Interviewer: The target is a bacterial BrnT family toxin. What is its binding site like?

Designer: It spans helices, strands and loops, mixing hydrophobic side chains with polar groups. Every structure and binding outcome here is a computational estimate, and none has been measured.

Interviewer: The target sequence is: MDCEFDPQKSAINKEKHGIDFIEAQQLWQDITALEVPARSETEERYALIAFYNCKIWTVIFTRREGKIRIISCRRARDGEKKAYHNS

The starting antibody Fv is: VH: EVQLVQSGAEVKKPGESLKISCKGSGYTFANYWIAWVRQMPGKGLEWMGMIRPGYSATSYSPSFQGQVTISADKSITTAYLQWSSLKASDTAMYYCARLGGRRVPAFDYWGQGTLVTVSS VL: DIVMTQTPLSSPVTLGQPASISCRSSQSLLSHLGEERLSWLQQRPGQPPRLLIYKASNRFSGVPDRFSGSGAGTDFTLKISRVEAEDVGVYYCMQLRQAPFTFGGGTKVEIK

In silico complex, binder last:
Amino acid sequence: MDCEFDPQKSAINKEKHGIDFIEAQQLWQDITALEVPARSETEERYALIAFYNCKIWTVIFTRREGKIRIISCRRARDGEKKAYHNS
Amino acid sequence: EVQLVQSGAEVKKPGESLKISCKGSGYTFANYWIAWVRQMPGKGLEWMGMIRPGYSATSYSPSFQGQVTISADKSITTAYLQWSSLKASDTAMYYCARLGGRRVPAFDYWGQGTLVTVSS
Amino acid sequence: DIVMTQTPLSSPVTLGQPASISCRSSQSLLSHLGEERLSWLQQRPGQPPRLLIYKASNRFSGVPDRFSGSGAGTDFTLKISRVEAEDVGVYYCMQLRQAPFTFGGGTKVEIK
Repeated sequence: MDCEFDPQKSAINKEKHGIDFIEAQQLWQDITALEVPARSETEERYALIAFYNCKIWTVIFTRREGKIRIISCRRARDGEKKAYHNS
Repeated sequence: EVQLVQSGAEVKKPGESLKISCKGSGYTFANYWIAWVRQMPGKGLEWMGMIRPGYSATSYSPSFQGQVTISADKSITTAYLQWSSLKASDTAMYYCARLGGRRVPAFDYWGQGTLVTVSS
Repeated sequence: DIVMTQTPLSSPVTLGQPASISCRSSQSLLSHLGEERLSWLQQRPGQPPRLLIYKASNRFSGVPDRFSGSGAGTDFTLKISRVEAEDVGVYYCMQLRQAPFTFGGGTKVEIK
């Protein structure tokens, strides 16, 4: 899997949410991860809801030229956790 | 409801190319991994690799990396297994199988199999 | 690679009697979600494999309750409480803990 991201946004995400975008790539190792559409007016965005490091996370990303571009990553909300476990 | 229907049996000669198919129905094709599993005559099962069509991600067993190509076409909900140059040792039954989601993390539905015979 | 070892290789059973199949893995199959990534499959003669048990002990939809799975970590067991004629076939354990995903060598169940 080819992945790209803004390094400055990755550092901000780690400060805010406790995970940077290098570490967030581990979410794709969860073979039971749930992918759903995410809101966007100008580009297709997706949410991947996955288990990592004893927690459930939601990473927001887009696809560009065969690559995954990570936009943000945070702890999953209660509705997202429920969707993940029920998938 | 969930069904995986594979293409028919093939008889080939060494050196020929081949692409076999697995059509999924009754579920959201893009959201599940589809695996290919080989069973050589009289032998056990071998995981060859899998694809998640939604993000076009593939994973190959090291034993099959570079030997086959796994692909999918979401528009017709079909996964493929492909050889560029068949060998006699490719003679086997090939199954596709769906990897279930979080509730059933297992190969929950299987295709009927495609017998591939490669002989001179 | 996680090596899966099944015993016995062959299990001839009298109709109506129990059968027990063992599977050992070279590494723990416990996932970070606290679930055993161990499945049992049945392959009847001339048929594709079908899922019997997932997460070591959960029966899949449509599987009779005479099939049960148990075990944890590296040691797992499939039991058939009363073998019926339709249970003839080869049984495989399979791990989904880490790629490459691997199968046990299979156990042939047959009526003697």

How do we tell the chains apart?

Designer: H: marks the antibody's heavy chain and L: its light chain, while target residues have no prefix. Numbering is sequential along each chain.

Interviewer: Is complex formation favoured or disfavoured by W to L at position H:33?

Designer: Disfavoured, the prediction says. H:W33, in CDR-H1, only grazes I31, yet leucine leaves no reliable pose. That light contact hardly explains the loss.

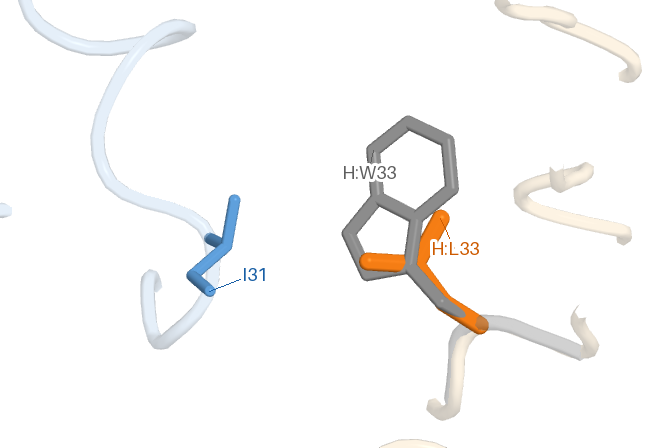
W to L at position H:33 is overlaid on the earlier pose near I31, with the old side chain gray, the new one orange and the target blue. These views use one predicted model apiece and draw its polar contacts as dashes; some don't hold up in repeat predictions, and the text doesn't count them.

Interviewer: Is Y to E at position H:55 better, worse or the same?

Designer: Worse for predicted binding. H:Y55, in CDR-H2, rests against W28, E35 and L48, and the variant cannot be placed confidently. Glutamate probably sacrifices ring packing while bringing negative charge near E35.

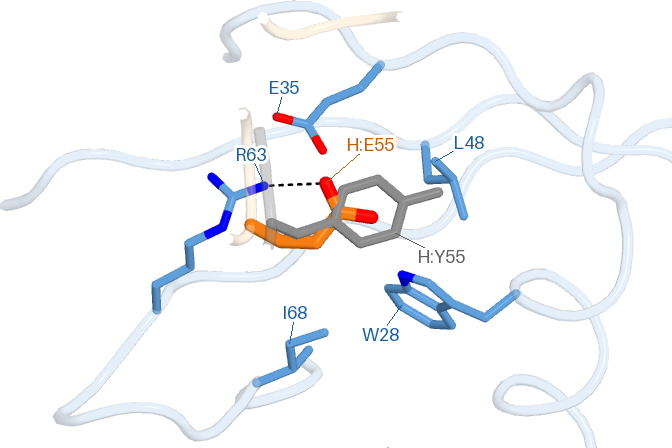
Y to E at position H:55 is shown with W28, E35, L48, R63 and I68.

Interviewer: What's the binding outcome of F to I at position L:101?

Designer: A predicted reduction. H:L99 and, in CDR-L3, L:F101 both lie against I31. Isoleucine gives no dependable pose, perhaps because its shorter, branched side chain cannot replace the ring's surface.

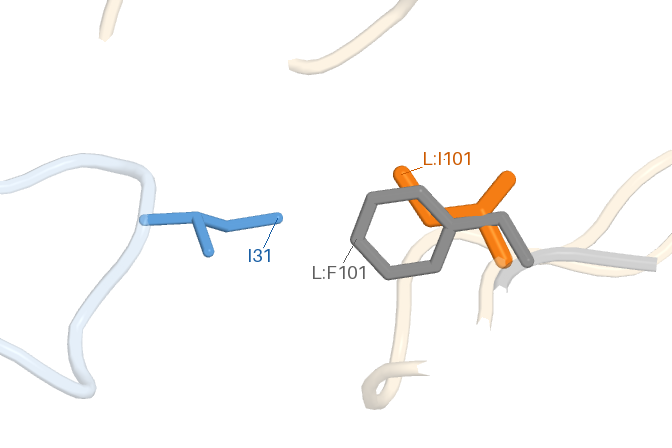
F to I at position L:101 is shown beside I31.

Interviewer: Does R to N at position H:52 favour or disfavour the complex?

Designer: It strongly favours it in the model, and this variant replaces the start as our baseline. H:R52, in CDR-H2, hydrogen-bonds to the A33 backbone, whereas asparagine has no stable target contact.

The pose shifts, however. H:Y55 gains a hydrogen bond to E35 and packing with I68, and H:A57 meets M1. H:R102 gives up its packing with Y84 and H85 and a backbone-to-backbone bond with S87. The long arginine may hold the antibody in a poorer arrangement.

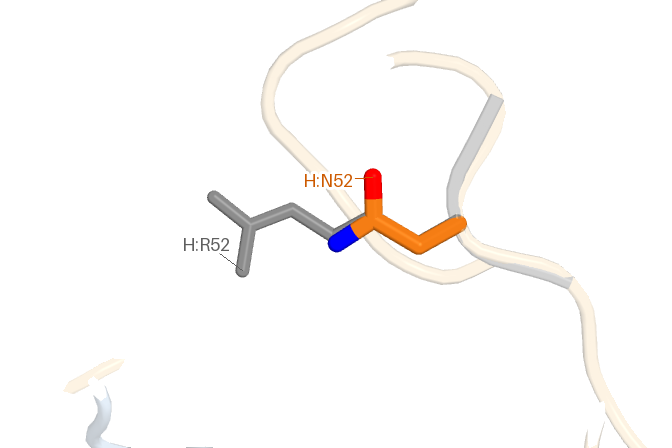
R to N at position H:52 is shown with the earlier binder laid onto the new pose.

Interviewer: How does R to K at position H:102 compare with that baseline?

Designer: Far worse, as computed. In the shifted pose, H:R102 of CDR-H3 hydrogen-bonds to the backbones of T32, Y84 and S87 and leans on T32 and S87. Lysine keeps the packing and bonds to S87, but of those backbones it holds only Y84. Charge alone seems insufficient: arginine's branched tip can bridge more acceptors.

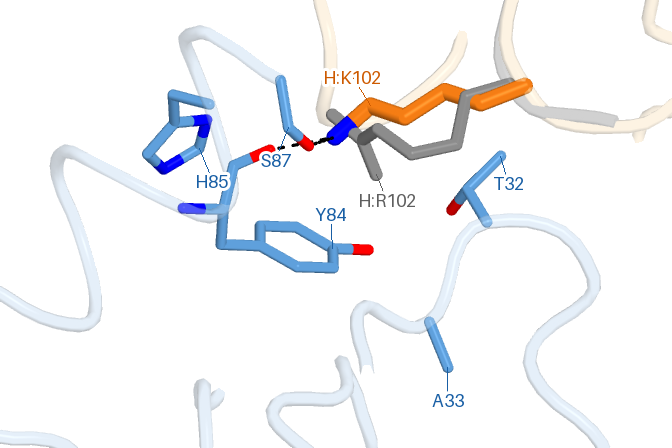
R to K at position H:102 is shown with T32, Y84 and S87.

Interviewer: What comes of L to Q at position L:33?

Designer: A reduction in modelled binding. L:L33, in CDR-L1, nestles against T32, Y84 and H85, while glutamine retains only Y84. H:R102 gains packing with L34, and L:F101 with I31, but apparently not enough to replace leucine's hydrophobic fit.

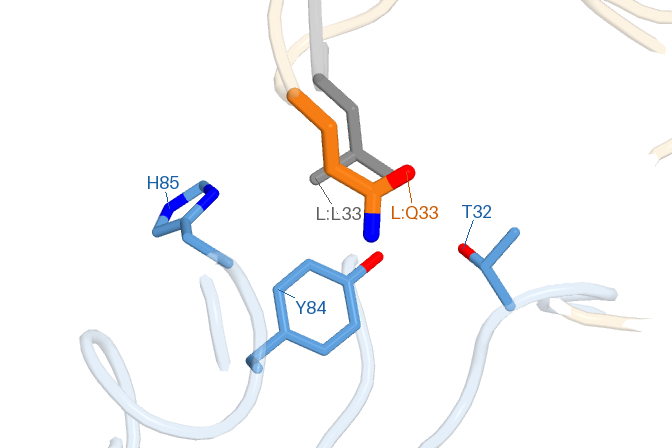
L to Q at position L:33 is shown with T32, Y84 and H85.

Interviewer: Is the complex favoured or disfavoured by H to E at position L:32?

Designer: Heavily disfavoured, by prediction. L:H32, in CDR-L1, sits against F51 and Y84 and hydrogen-bonds to Y84. Glutamate yields no trustworthy pose, and a charged side chain without a ring plausibly suits this aromatic patch poorly.

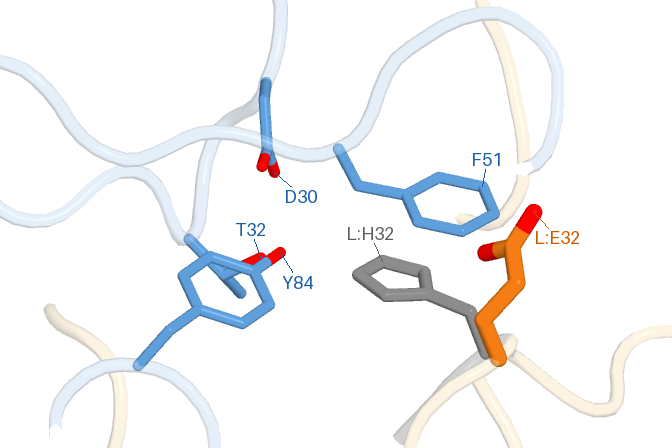
H to E at position L:32 is overlaid on the earlier pose with D30, T32, F51 and Y84.

Interviewer: Is R to Y at position L:37 better, worse or the same?

Designer: About the same in the model, so arginine stays. L:R37, in CDR-L1, skims I31 and T32. Tyrosine settles against T32, without an evident benefit.

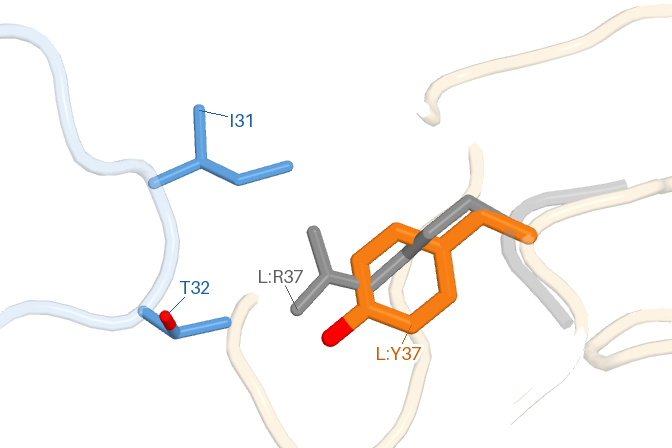
R to Y at position L:37 is shown with I31 and T32.

Interviewer: What's the outcome of M to V at position H:50?

Designer: A large predicted reduction. H:M50, in CDR-H2, just reaches I31. Valine makes no lasting contact, and the backbone of H:T58 loses its hydrogen bond to Q29. Methionine may help support the loop's position.

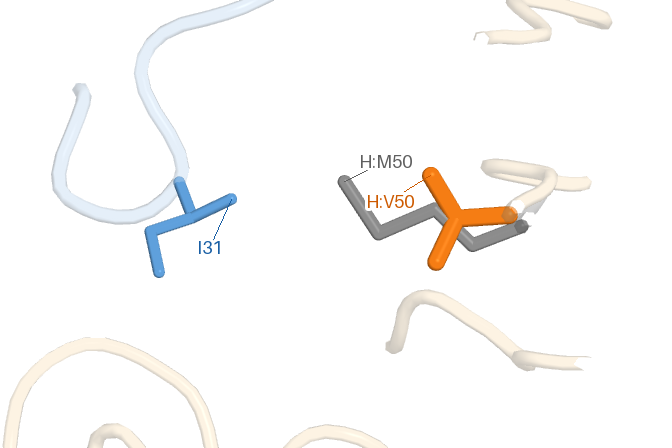
M to V at position H:50 is shown near I31.

Interviewer: Does R to H at position H:102 favour complex formation or disfavour it?

Designer: It sharply disfavours it, as modelled, and no convincing pose emerges. Histidine is shorter and mostly neutral, so it probably cannot reproduce arginine's bonds to the T32, Y84 and S87 backbones.

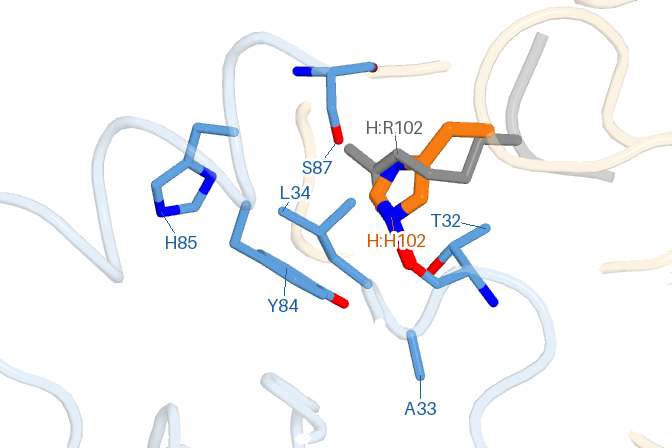
R to H at position H:102 is shown with T32, Y84 and S87.

Interviewer: Where does G to I at position H:54 stand against the baseline?

Designer: It is predicted to be worse. Both residues merely brush R63 from CDR-H2. The variant even adds packing of H:W33 with I31 and H:Y55 with M1, plus a backbone bond between H:S56 and M1. The contacts don't explain the decline.

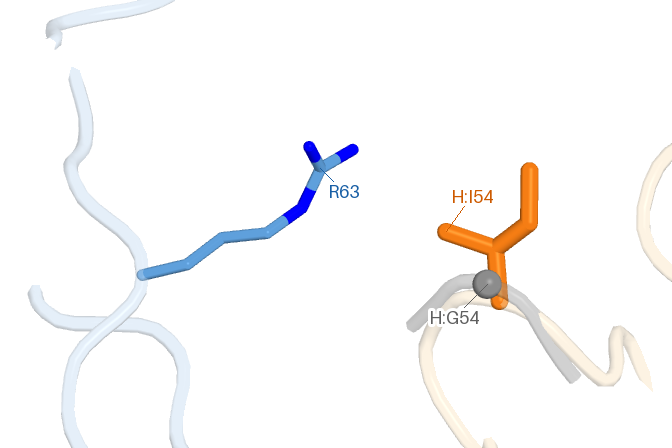
G to I at position H:54 is shown beside R63.

Interviewer: What does H to Y at position L:32 do to binding?

Designer: It brings a large computed reduction. Tyrosine keeps the packing with F51 and Y84 but loses the hydrogen bond to Y84. A ring alone appears inadequate; histidine's size and nitrogen placement may both matter.

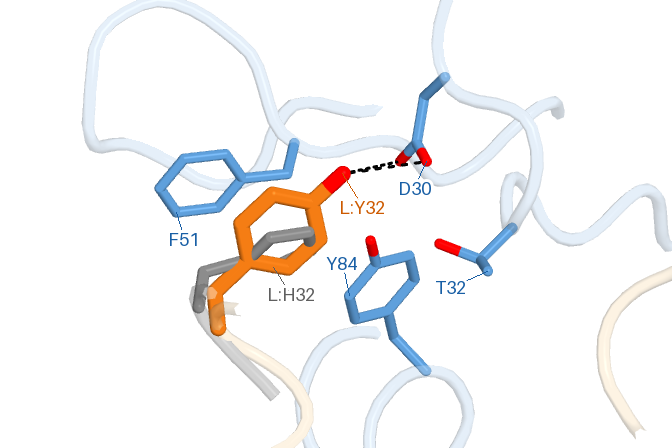
H to Y at position L:32 is shown with D30, T32, F51 and Y84.

Interviewer: Is association favoured or disfavoured by R to L at position H:102?

Designer: Strongly disfavoured in the prediction, with the pose left uncertain. Leucine's side chain cannot donate hydrogen bonds, which fits the idea that arginine's grip on the target backbone matters here.

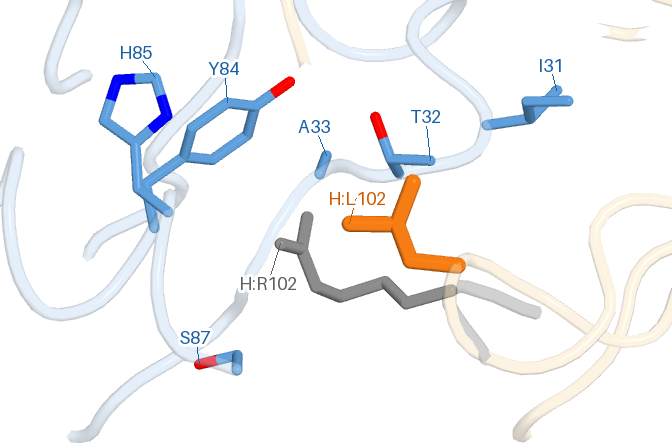
R to L at position H:102 is overlaid on the earlier pose with T32, Y84 and S87.

Interviewer: Is G to R at position H:54 better, worse or the same?

Designer: Better, as computed, and it joins the baseline. Where glycine scarcely meets R63, arginine puts a like charge close by, normally a cost. Elsewhere, H:W33 gains packing with I31, H:S56 a backbone bond with M1, and H:R102 a hydrogen bond to S87. But isoleucine shares the first two gains and fares worse, so the cause remains unclear.

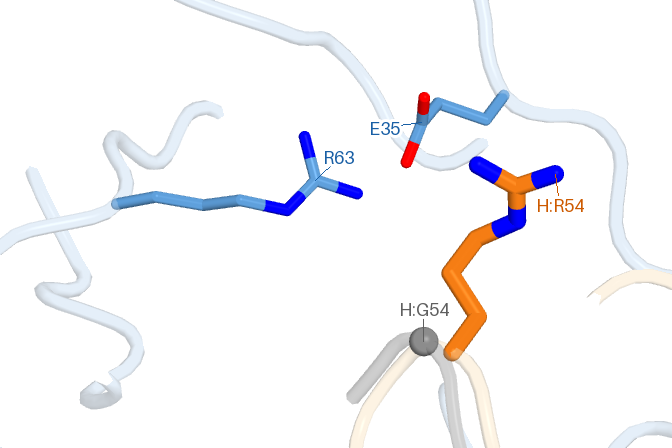
G to R at position H:54 is shown with E35 and R63.

Interviewer: What's the binding outcome of L to N at position L:33?

Designer: A steep predicted drop. Asparagine trades leucine's packing with T32, Y84 and H85 for a hydrogen bond to H85. Packing appears elsewhere with R63, L34 and I31, but H:W33 loses its hold on I31 and H:R102 a bond to S87. As with glutamine, an amide seems a poor substitute for leucine.

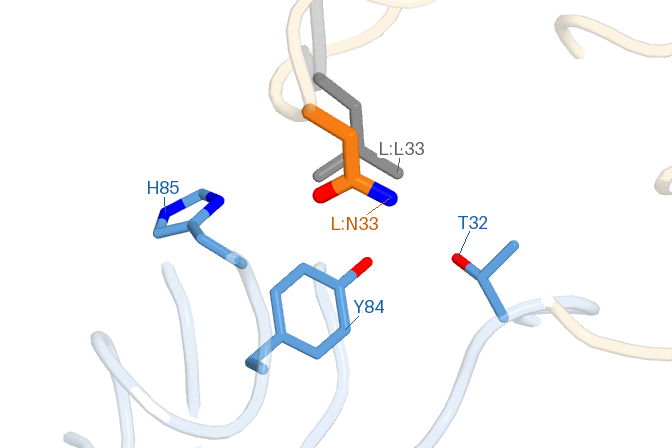
L to N at position L:33 is shown with T32, Y84 and H85.

Interviewer: Does R to F at position L:37 favour or disfavour the complex?

Designer: Neither, according to the model, so the baseline stands. Phenylalanine replaces arginine's glancing contacts with packing against T32, while H:W33 loses its packing with I31. Neither aromatic offers a clear advantage here.

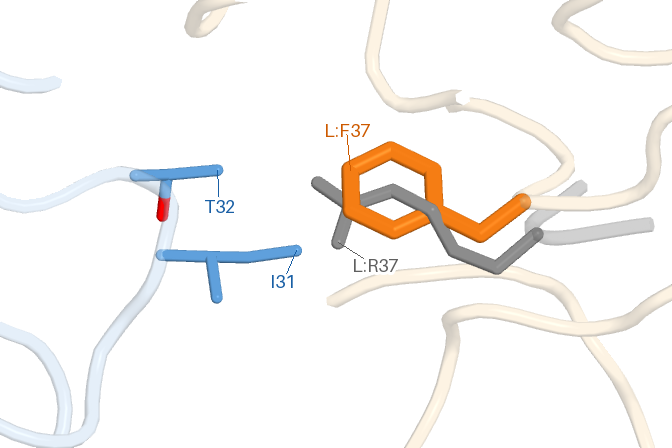
R to F at position L:37 is shown with I31 and T32.

Interviewer: How does T to R at position H:58 compare?

Designer: Predicted binding is about the same, and threonine stays. This CDR-H2 position bonds to Q29 through its backbone either way, which probably explains the tolerance.

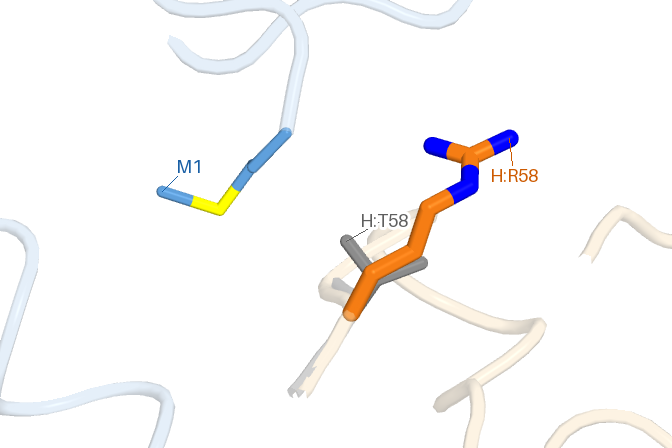
T to R at position H:58 is shown near M1.

Interviewer: What results from P to L at position H:105?

Designer: A predicted improvement, so the mutation is kept. H:P105, in CDR-H3, has no consistent target contact, whereas leucine reaches I31 and T32. It likely extends the hydrophobic cover over that target loop.

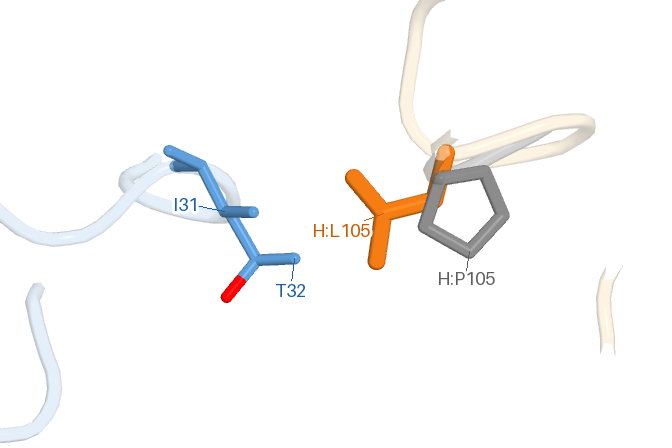
P to L at position H:105 is shown with I31 and T32.

Interviewer: Which variant is best overall?

Designer: The one combining R to N at position H:52, G to R at position H:54 and P to L at position H:105. Its predicted binding is far better than the start's, with a confidently modelled interface.

Its sequence is: VH: EVQLVQSGAEVKKPGESLKISCKGSGYTFANYWIAWVRQMPGKGLEWMGMINPRYSATSYSPSFQGQVTISADKSITTAYLQWSSLKASDTAMYYCARLGGRRVLAFDYWGQGTLVTVSS VL: DIVMTQTPLSSPVTLGQPASISCRSSQSLLSHLGEERLSWLQQRPGQPPRLLIYKASNRFSGVPDRFSGSGAGTDFTLKISRVEAEDVGVYYCMQLRQAPFTFGGGTKVEIK

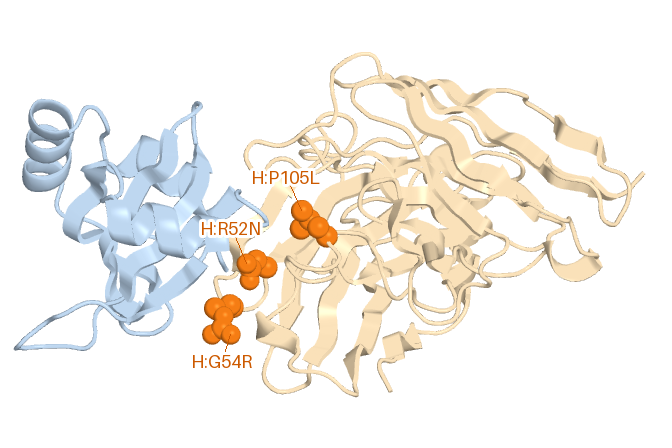
The whole final complex shows the target in pale blue, the binder in pale orange and side chains differing from the start as orange spheres.

Interviewer: What does this target want from a binder?

Designer: The predictions favour hydrophobic side chains around I31, supplied by H:W33, H:L99, H:L105 and L:F101, with H:M50 retained nearby. They favour arginine at H:102 for bonding to the target backbone, histidine at L:32 against F51 and Y84, and leucine at L:33 against T32, Y84 and H85.

In CDR-H2, they favour asparagine at H:52, arginine at H:54, and tyrosine at H:55, which contacts M1, W28 and F61 and bonds to E35. The backbones of H:S56 and H:T58 hold M1 and Q29.

Positions L:37 and H:58 tolerate the mutations tried. The predictions argue against replacing the aromatic rings around I31, putting glutamate at H:55 or L:32, putting amides at L:33, or giving up the hydrogen bonds of H:R102 and L:H32, even for a similar side chain.